The starting design is a 71-residue helical minibinder that lays its third and fourth helices against an OmpR family DNA-binding response regulator from Actinomycetota. All structures and binding effects here are computed, not measured.

Target: MRLCLLTDRHLDVLPVLDLLPFDVQVSPHDKWAEAVQDPHLSAVLVDASAELSHARTTCHALRANGLNAPVIILVREAGLAAVGADWCIDDFVLTTAGPAEVAARLNLIADRHAAGSEAADELISIGDLTIDPHSYTIRLRGELLALTYKEFELLKYLAQQPGRVYSRDQLLREVWGYDYFGGTRTVDVHVRRIRAKLGPRCESMIGTVRQVGYKFIAPTNSGTELTGPALRRPGLGRRKVPAAAS

Starting binder: GLSKRQAEELQRRLLELAEQGGDAWRREWAKYLREFSPQERNAYYFIMQHDDEQDVKDLLEDFFEHLIKEQ

This is the structural model for those sequences.
């Protein structure tokens, strides 16, 4: 896998890249045009860890000049709130992400980009949530939730079986895995983070069952079930391909 | 690895640094990564993704409680 990392900093922006078997070319932001001219790149990584507006401009320049490879930004968690559809990116990676997460995200994005756009129409609807398992995104009433990977995985896991109560140990094992070094407080932290992102009107979508665990509570929905829960629906409407957005 | 006393001191230090904000707690913890198992390092990479002070403190306490119990 060949990658271009656009950064005005050293490779320290995502240190785990040194641990991964990728061929990474590091260039300054102002050398973005060289990436556009390289047809063999699997992805372009754009450093958004320091100057969000500069990184956004670089992403726009890449798309406006015909880059076909996926564009992935490297961002701090605090910077996620500023990221939106107008960035014309395919995904993000936290600058503090571990090697397994980075490898998984890059491989999935590259594979999906090579496969084309047909997979982009496979959405899962559960109450007011629309889950796109291929882009690792969830929308609440059409609005993108700025979820980390583990927040996405936890919310998706709960939402796929509404009303079912899961213990903290079950959630820890199923979402973080059997070899995660830590305890069930990790689950509580992430439920709190998801509730905050759902907002005060929708935070009750994750219910606490005292002394047992957590469940997903589908909102009272009377007309939003145009698609069945957990069912794939062929896309009949237009969907903007992230690489073509600008 | 770290002894129990070293782990307790590191936990205290990281909690103090996390209260100050910024990246100081991340840089301090990184100095000790060679002392940790692969599983412990994976937890480090996961926890350092968090910027909220209370979340960081809760996750640090969760990690170090587990680490110290294994001593």

Several binder side chains surround the target's loop residue F181, while acidic residues on binder helix 4 face the target's R185, R192 and R193. Each candidate is compared with its parent, the best design so far.

## Candidate 1

Problem: Does H50L+D55W reduce binding to the target?

Solution: Yes, predicted binding falls sharply. In the parent, binder H50 hydrogen-bonds to target H190, and binder D55 forms salt bridges with target R192 and R193. Neither replacement can reproduce those bonds, a plausible cause, though the candidate has no reliable pose to inspect.

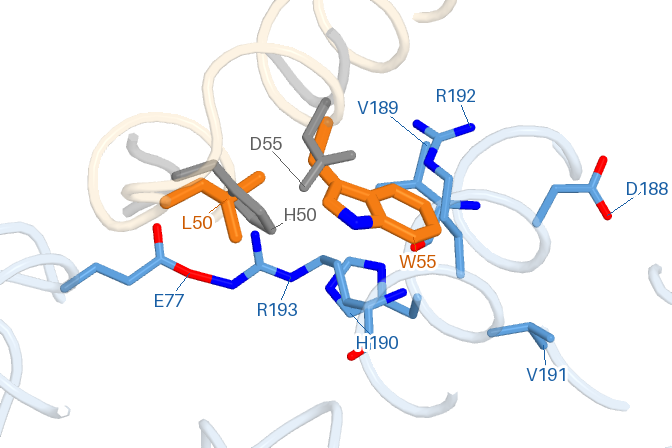
H50L+D55W overlaid on the parent's pose near target H190, R192 and R193, with old side chains gray, new ones orange and target residues blue. Each close-up shows one of several predicted models, with close polar atoms joined by dashes; the text follows the consensus of the predictions, so the two can differ.

## Candidate 2

Problem: Does binding get worse or better with H50Q+D62N?

Solution: Much worse, most likely. The parent's D62, on helix 4, hydrogen-bonds to the target backbone at G183 and T186, where a neutral amide may hold less well than a carboxylate. No dependable pose emerges, and either mutation could contribute.

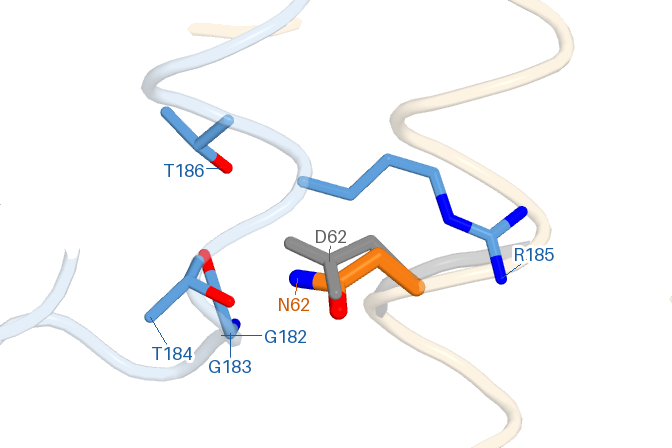
D62N overlaid on the parent's pose near target G183, R185 and T186.

## Candidate 3

Problem: Estimate whether H50Q improves, impairs, or maintains binding.

Solution: It likely impairs it. The pose is again uncertain, but glutamine may fit against target H190 and R193 less well than histidine's flat ring. The drop is smaller than in candidate 2, suggesting that D62N adds harm there.

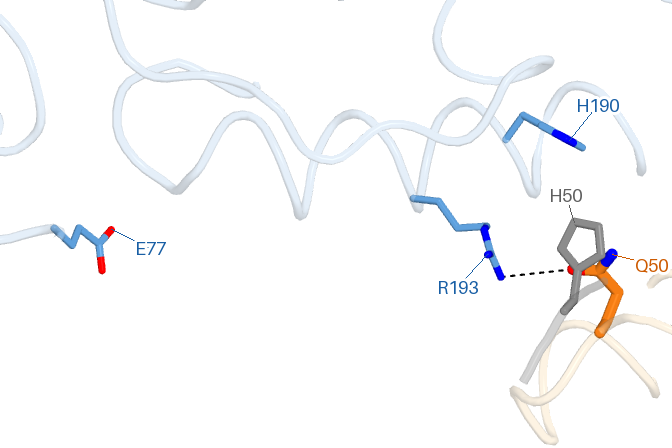
H50Q beside target E77, H190 and R193.

## Candidate 4

Problem: Does R26Q+D51A reduce binding?

Solution: Yes, a large reduction is predicted. In the parent, binder R26 sits near the like-charged target R76, while binder D51 pairs with R76 and hydrogen-bonds through backbone to target E77. Losing that charge pair may matter, but without a trustworthy pose the cause stays open.

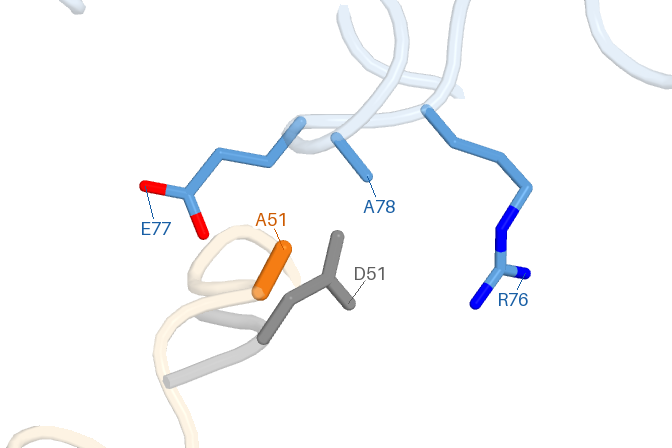
D51A overlaid on the parent's pose near target R76 and E77.

## Candidate 5

Problem: Is binding worse or better with F63W?

Solution: Most likely neither. Either ring on binder helix 4 rests against target F181. The pose shifts, giving binder D51 a salt bridge to target R193 but costing binder D62 a hydrogen bond to target T186, changes that may cancel. The parent stays.

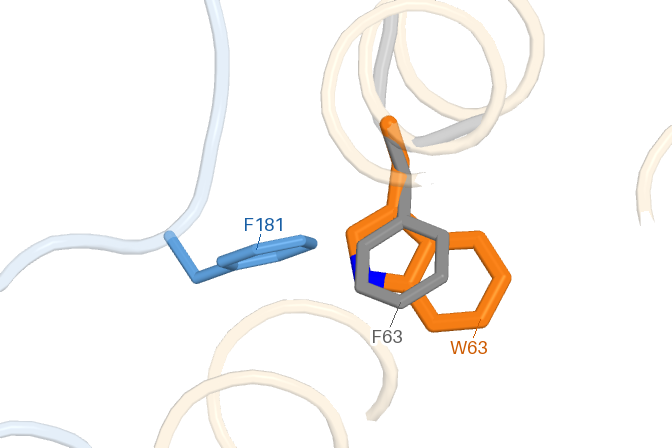
F63W beside target F181, with the old binder overlaid on the new pose.

## Candidate 6

Problem: Estimate whether E40Q improves, impairs, or maintains binding.

Solution: It likely improves it, and this becomes the parent. Position 40, on binder helix 3, still touches target F181, and neighboring binder Q39 now reaches target D179. Removing a negative charge plausibly eases the approach to this aspartate-bearing loop.

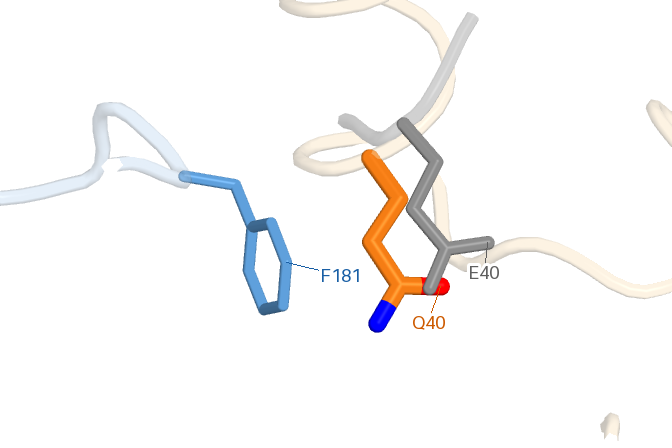
E40Q beside target F181.

## Candidate 7

Problem: Does Q40A+M48L reduce binding?

Solution: Yes, it is predicted to. Binder A40 still meets target F181, while binder L48 loses methionine's faint contact with target T96. Salt bridges from binder D23 and D51 to target R76 also disappear. Alanine may offer too little surface, but neither mutation is tested alone.

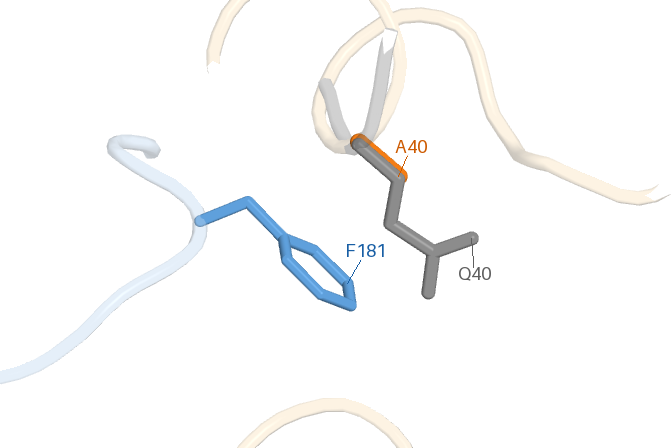
Q40A beside target F181.

## Candidate 8

Problem: Does binding get worse or better with R26A?

Solution: Worse, most likely. Removing a positive charge from binder helix 2 near target R76 ought to relieve repulsion. Yet the pose shifts: binder D51 trades target R76 for R193, and binder Q39 and F46 lose contact with target D179 and T186, respectively. The rearrangement may outweigh any relief.

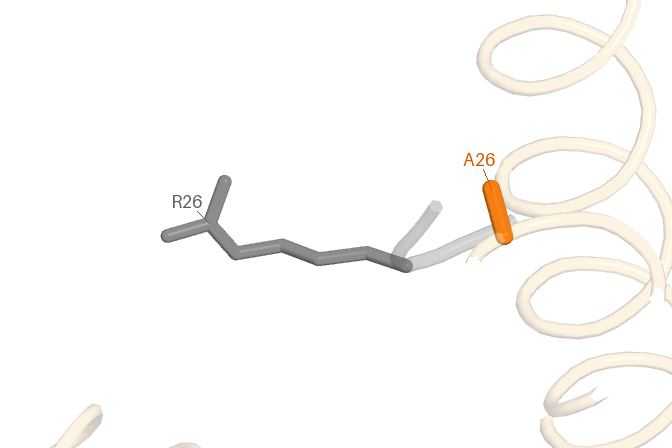
R26A with the old binder overlaid on the new pose and no target residue close enough to draw.

## Candidate 9

Problem: Estimate whether Q40E+F46E improves, impairs, or maintains binding.

Solution: It likely impairs it. F46, on binder helix 3, nestles among target K150, W176, Y180, T186 and H190, whereas glutamate reaches only K150 and Y180. A charge probably suits this largely aromatic pocket poorly, although Q40E also undoes a favorable mutation.

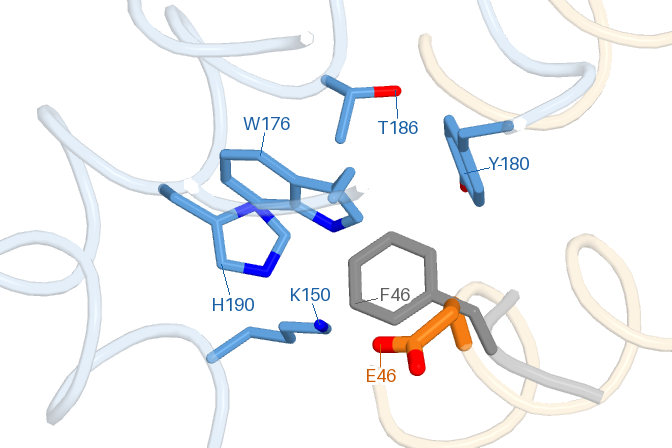
F46E among target K150, W176, Y180, T186 and H190.

## Candidate 10

Problem: Does H50F+H66A reduce binding?

Solution: No, predicted binding increases, and both mutations carry forward. In the binder's loop, F50 gives up the hydrogen bond to target H190 but lies against both H190 and R193. Binder A66 still touches target F181 and G182. Aromatic packing may explain the gain, though the credit cannot be divided.

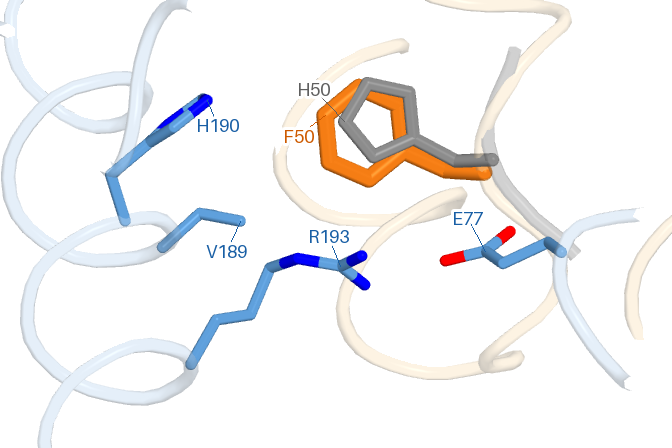
H50F beside target V189, H190 and R193.

## Candidate 11

Problem: Is binding worse or better with L33E+F50Y?

Solution: Most likely neither, so the parent stays. Binder position 33 makes no lasting target contact in either form. Binder Y50 keeps the ring against target H190 and R193 and adds a hydrogen bond to H190, suggesting that the ring matters more than the bond.

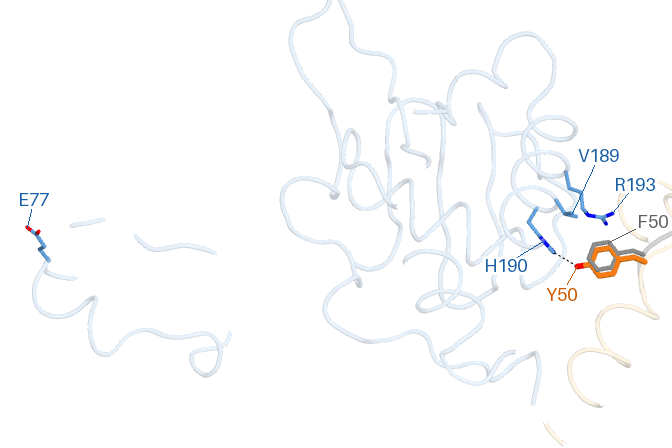
F50Y beside target V189, H190 and R193.

## Candidate 12

Problem: Estimate whether F63L+A66I improves, impairs, or maintains binding.

Solution: It likely impairs it severely. Both new residues still touch target F181, but binder A43 loses that contact, and binder D62 loses its hydrogen bond to the target's T186 backbone. Removing a ring while adding branched bulk nearby may distort the fit around the loop.

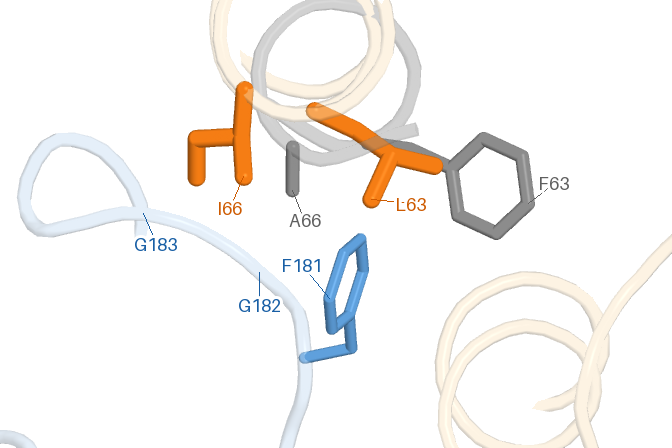
F63L+A66I beside target F181, G182 and G183.

## Candidate 13

Problem: Does F46Y+F50D reduce binding?

Solution: Yes, the predicted loss is large. Binder Y46 keeps target K150 but loses W176, Y180 and H190, perhaps because the pocket cannot accommodate its hydroxyl. Binder D50 exchanges ring packing for a salt bridge with target R193. Either change could be responsible.

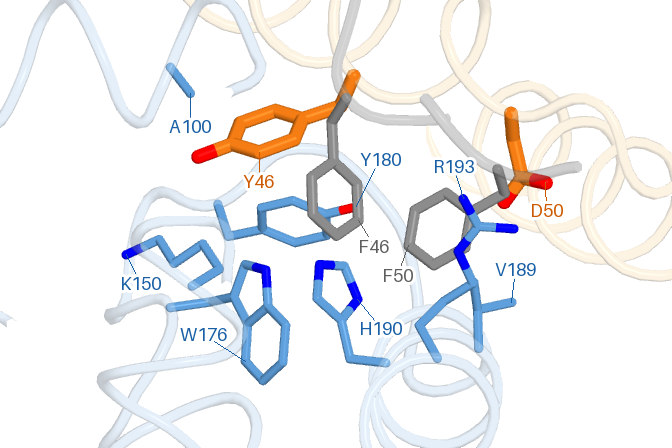
F46Y+F50D near target K150, W176, Y180, H190 and R193.

## Candidate 14

Problem: Does binding get worse or better with Q49S+E61Q?

Solution: Most likely neither, and the parent is kept. Binder S49 loses glutamine's contact with target L94. Binder Q61 rests against target R185 without the former salt bridge, so that charge pair appears dispensable.

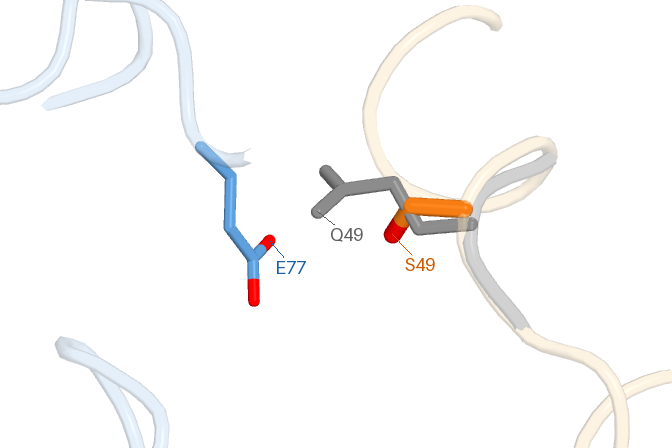
Q49S near target E77, with the old binder overlaid on the new pose.

## Candidate 15

Problem: Estimate whether E61L+A66N improves, impairs, or maintains binding.

Solution: It likely improves it, making this the parent. On binder helix 4, L61 leans on target R185, while N66 adds hydrogen bonds to the target backbone at F181 and G182. Binder Q39 also bonds to the backbone of target D179. An amide suits exposed loop backbone, though leucine's packing may contribute too.

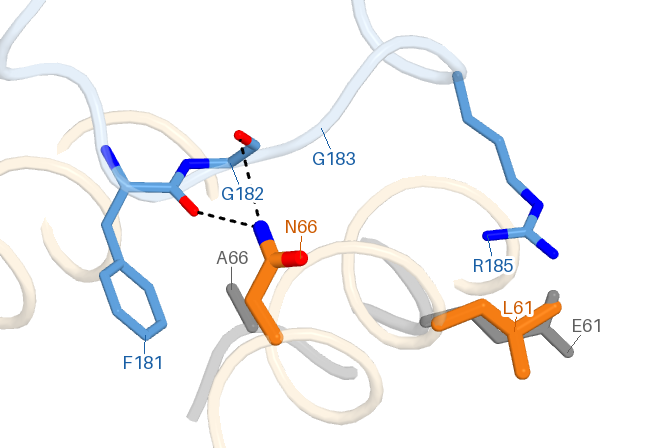
E61L+A66N beside target F181, G182 and R185.

## Candidate 16

Problem: Does Q39H+F46H reduce binding?

Solution: Yes, modelled binding drops steeply. Binder H39 touches target F181 instead of bonding to the D179 backbone. Binder H46 gains a hydrogen bond to target W176 but loses contact with H190. The smaller, more polar ring may fill the pocket poorly, though its effect is not isolated.

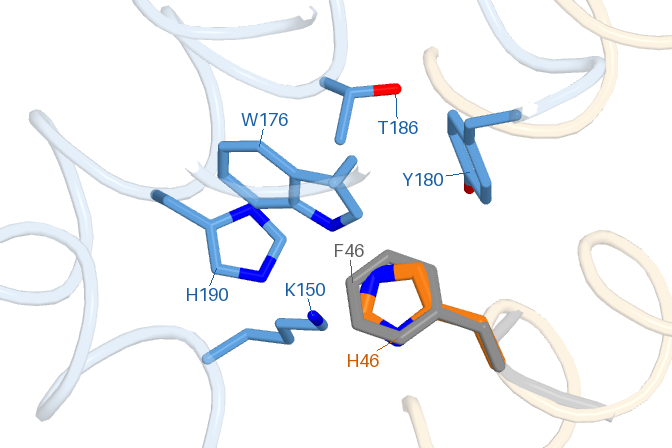
F46H among target K150, W176, Y180 and H190, with the old binder overlaid on the new pose.

## What the predictions favor

The best design is candidate 15, which carries E40Q+H50F+E61L+H66N relative to the start. It is predicted to bind far better than the start, with a confidently modelled interface.

Final binder: GLSKRQAEELQRRLLELAEQGGDAWRREWAKYLREFSPQQRNAYYFIMQFDDEQDVKDLLLDFFENLIKEQ

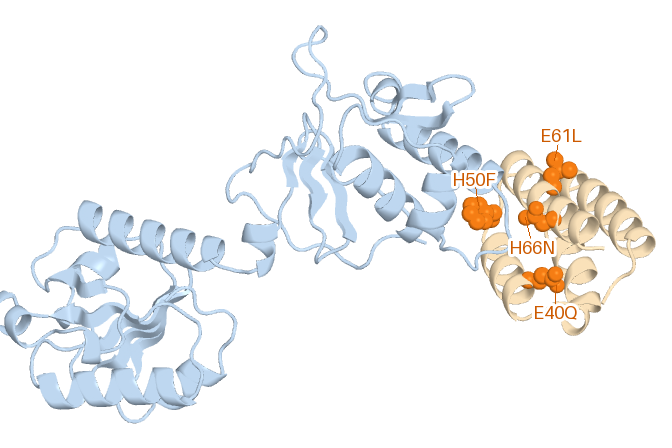
The final complex, with the target pale blue, the binder pale orange and side chains that differ from the start as orange spheres.

The predictions favor phenylalanine at binder position 46, in the pocket formed by target K150, W176, Y180 and H190, and phenylalanine or tyrosine at binder position 50, against target H190 and R193. Around the target's F181 loop, they favor a binder with a large aromatic at 63 and neutral amides at 39, 40 and 66.

On helix 4, the favored binder keeps D55 and D58 facing target R192, with D55 also reaching R193. Binder D62 holds the target backbone and, with E65, pairs with target R185, while binder position 61 can be uncharged.

Binder changes to avoid include glutamate at 40, glutamine at 50 and alanine at 26. Paired mutations also caution, less directly, against polar replacements at 46, leucine or aspartate at 50, leucine at 63 with isoleucine at 66, and removing the aspartates at 51, 55 or 62.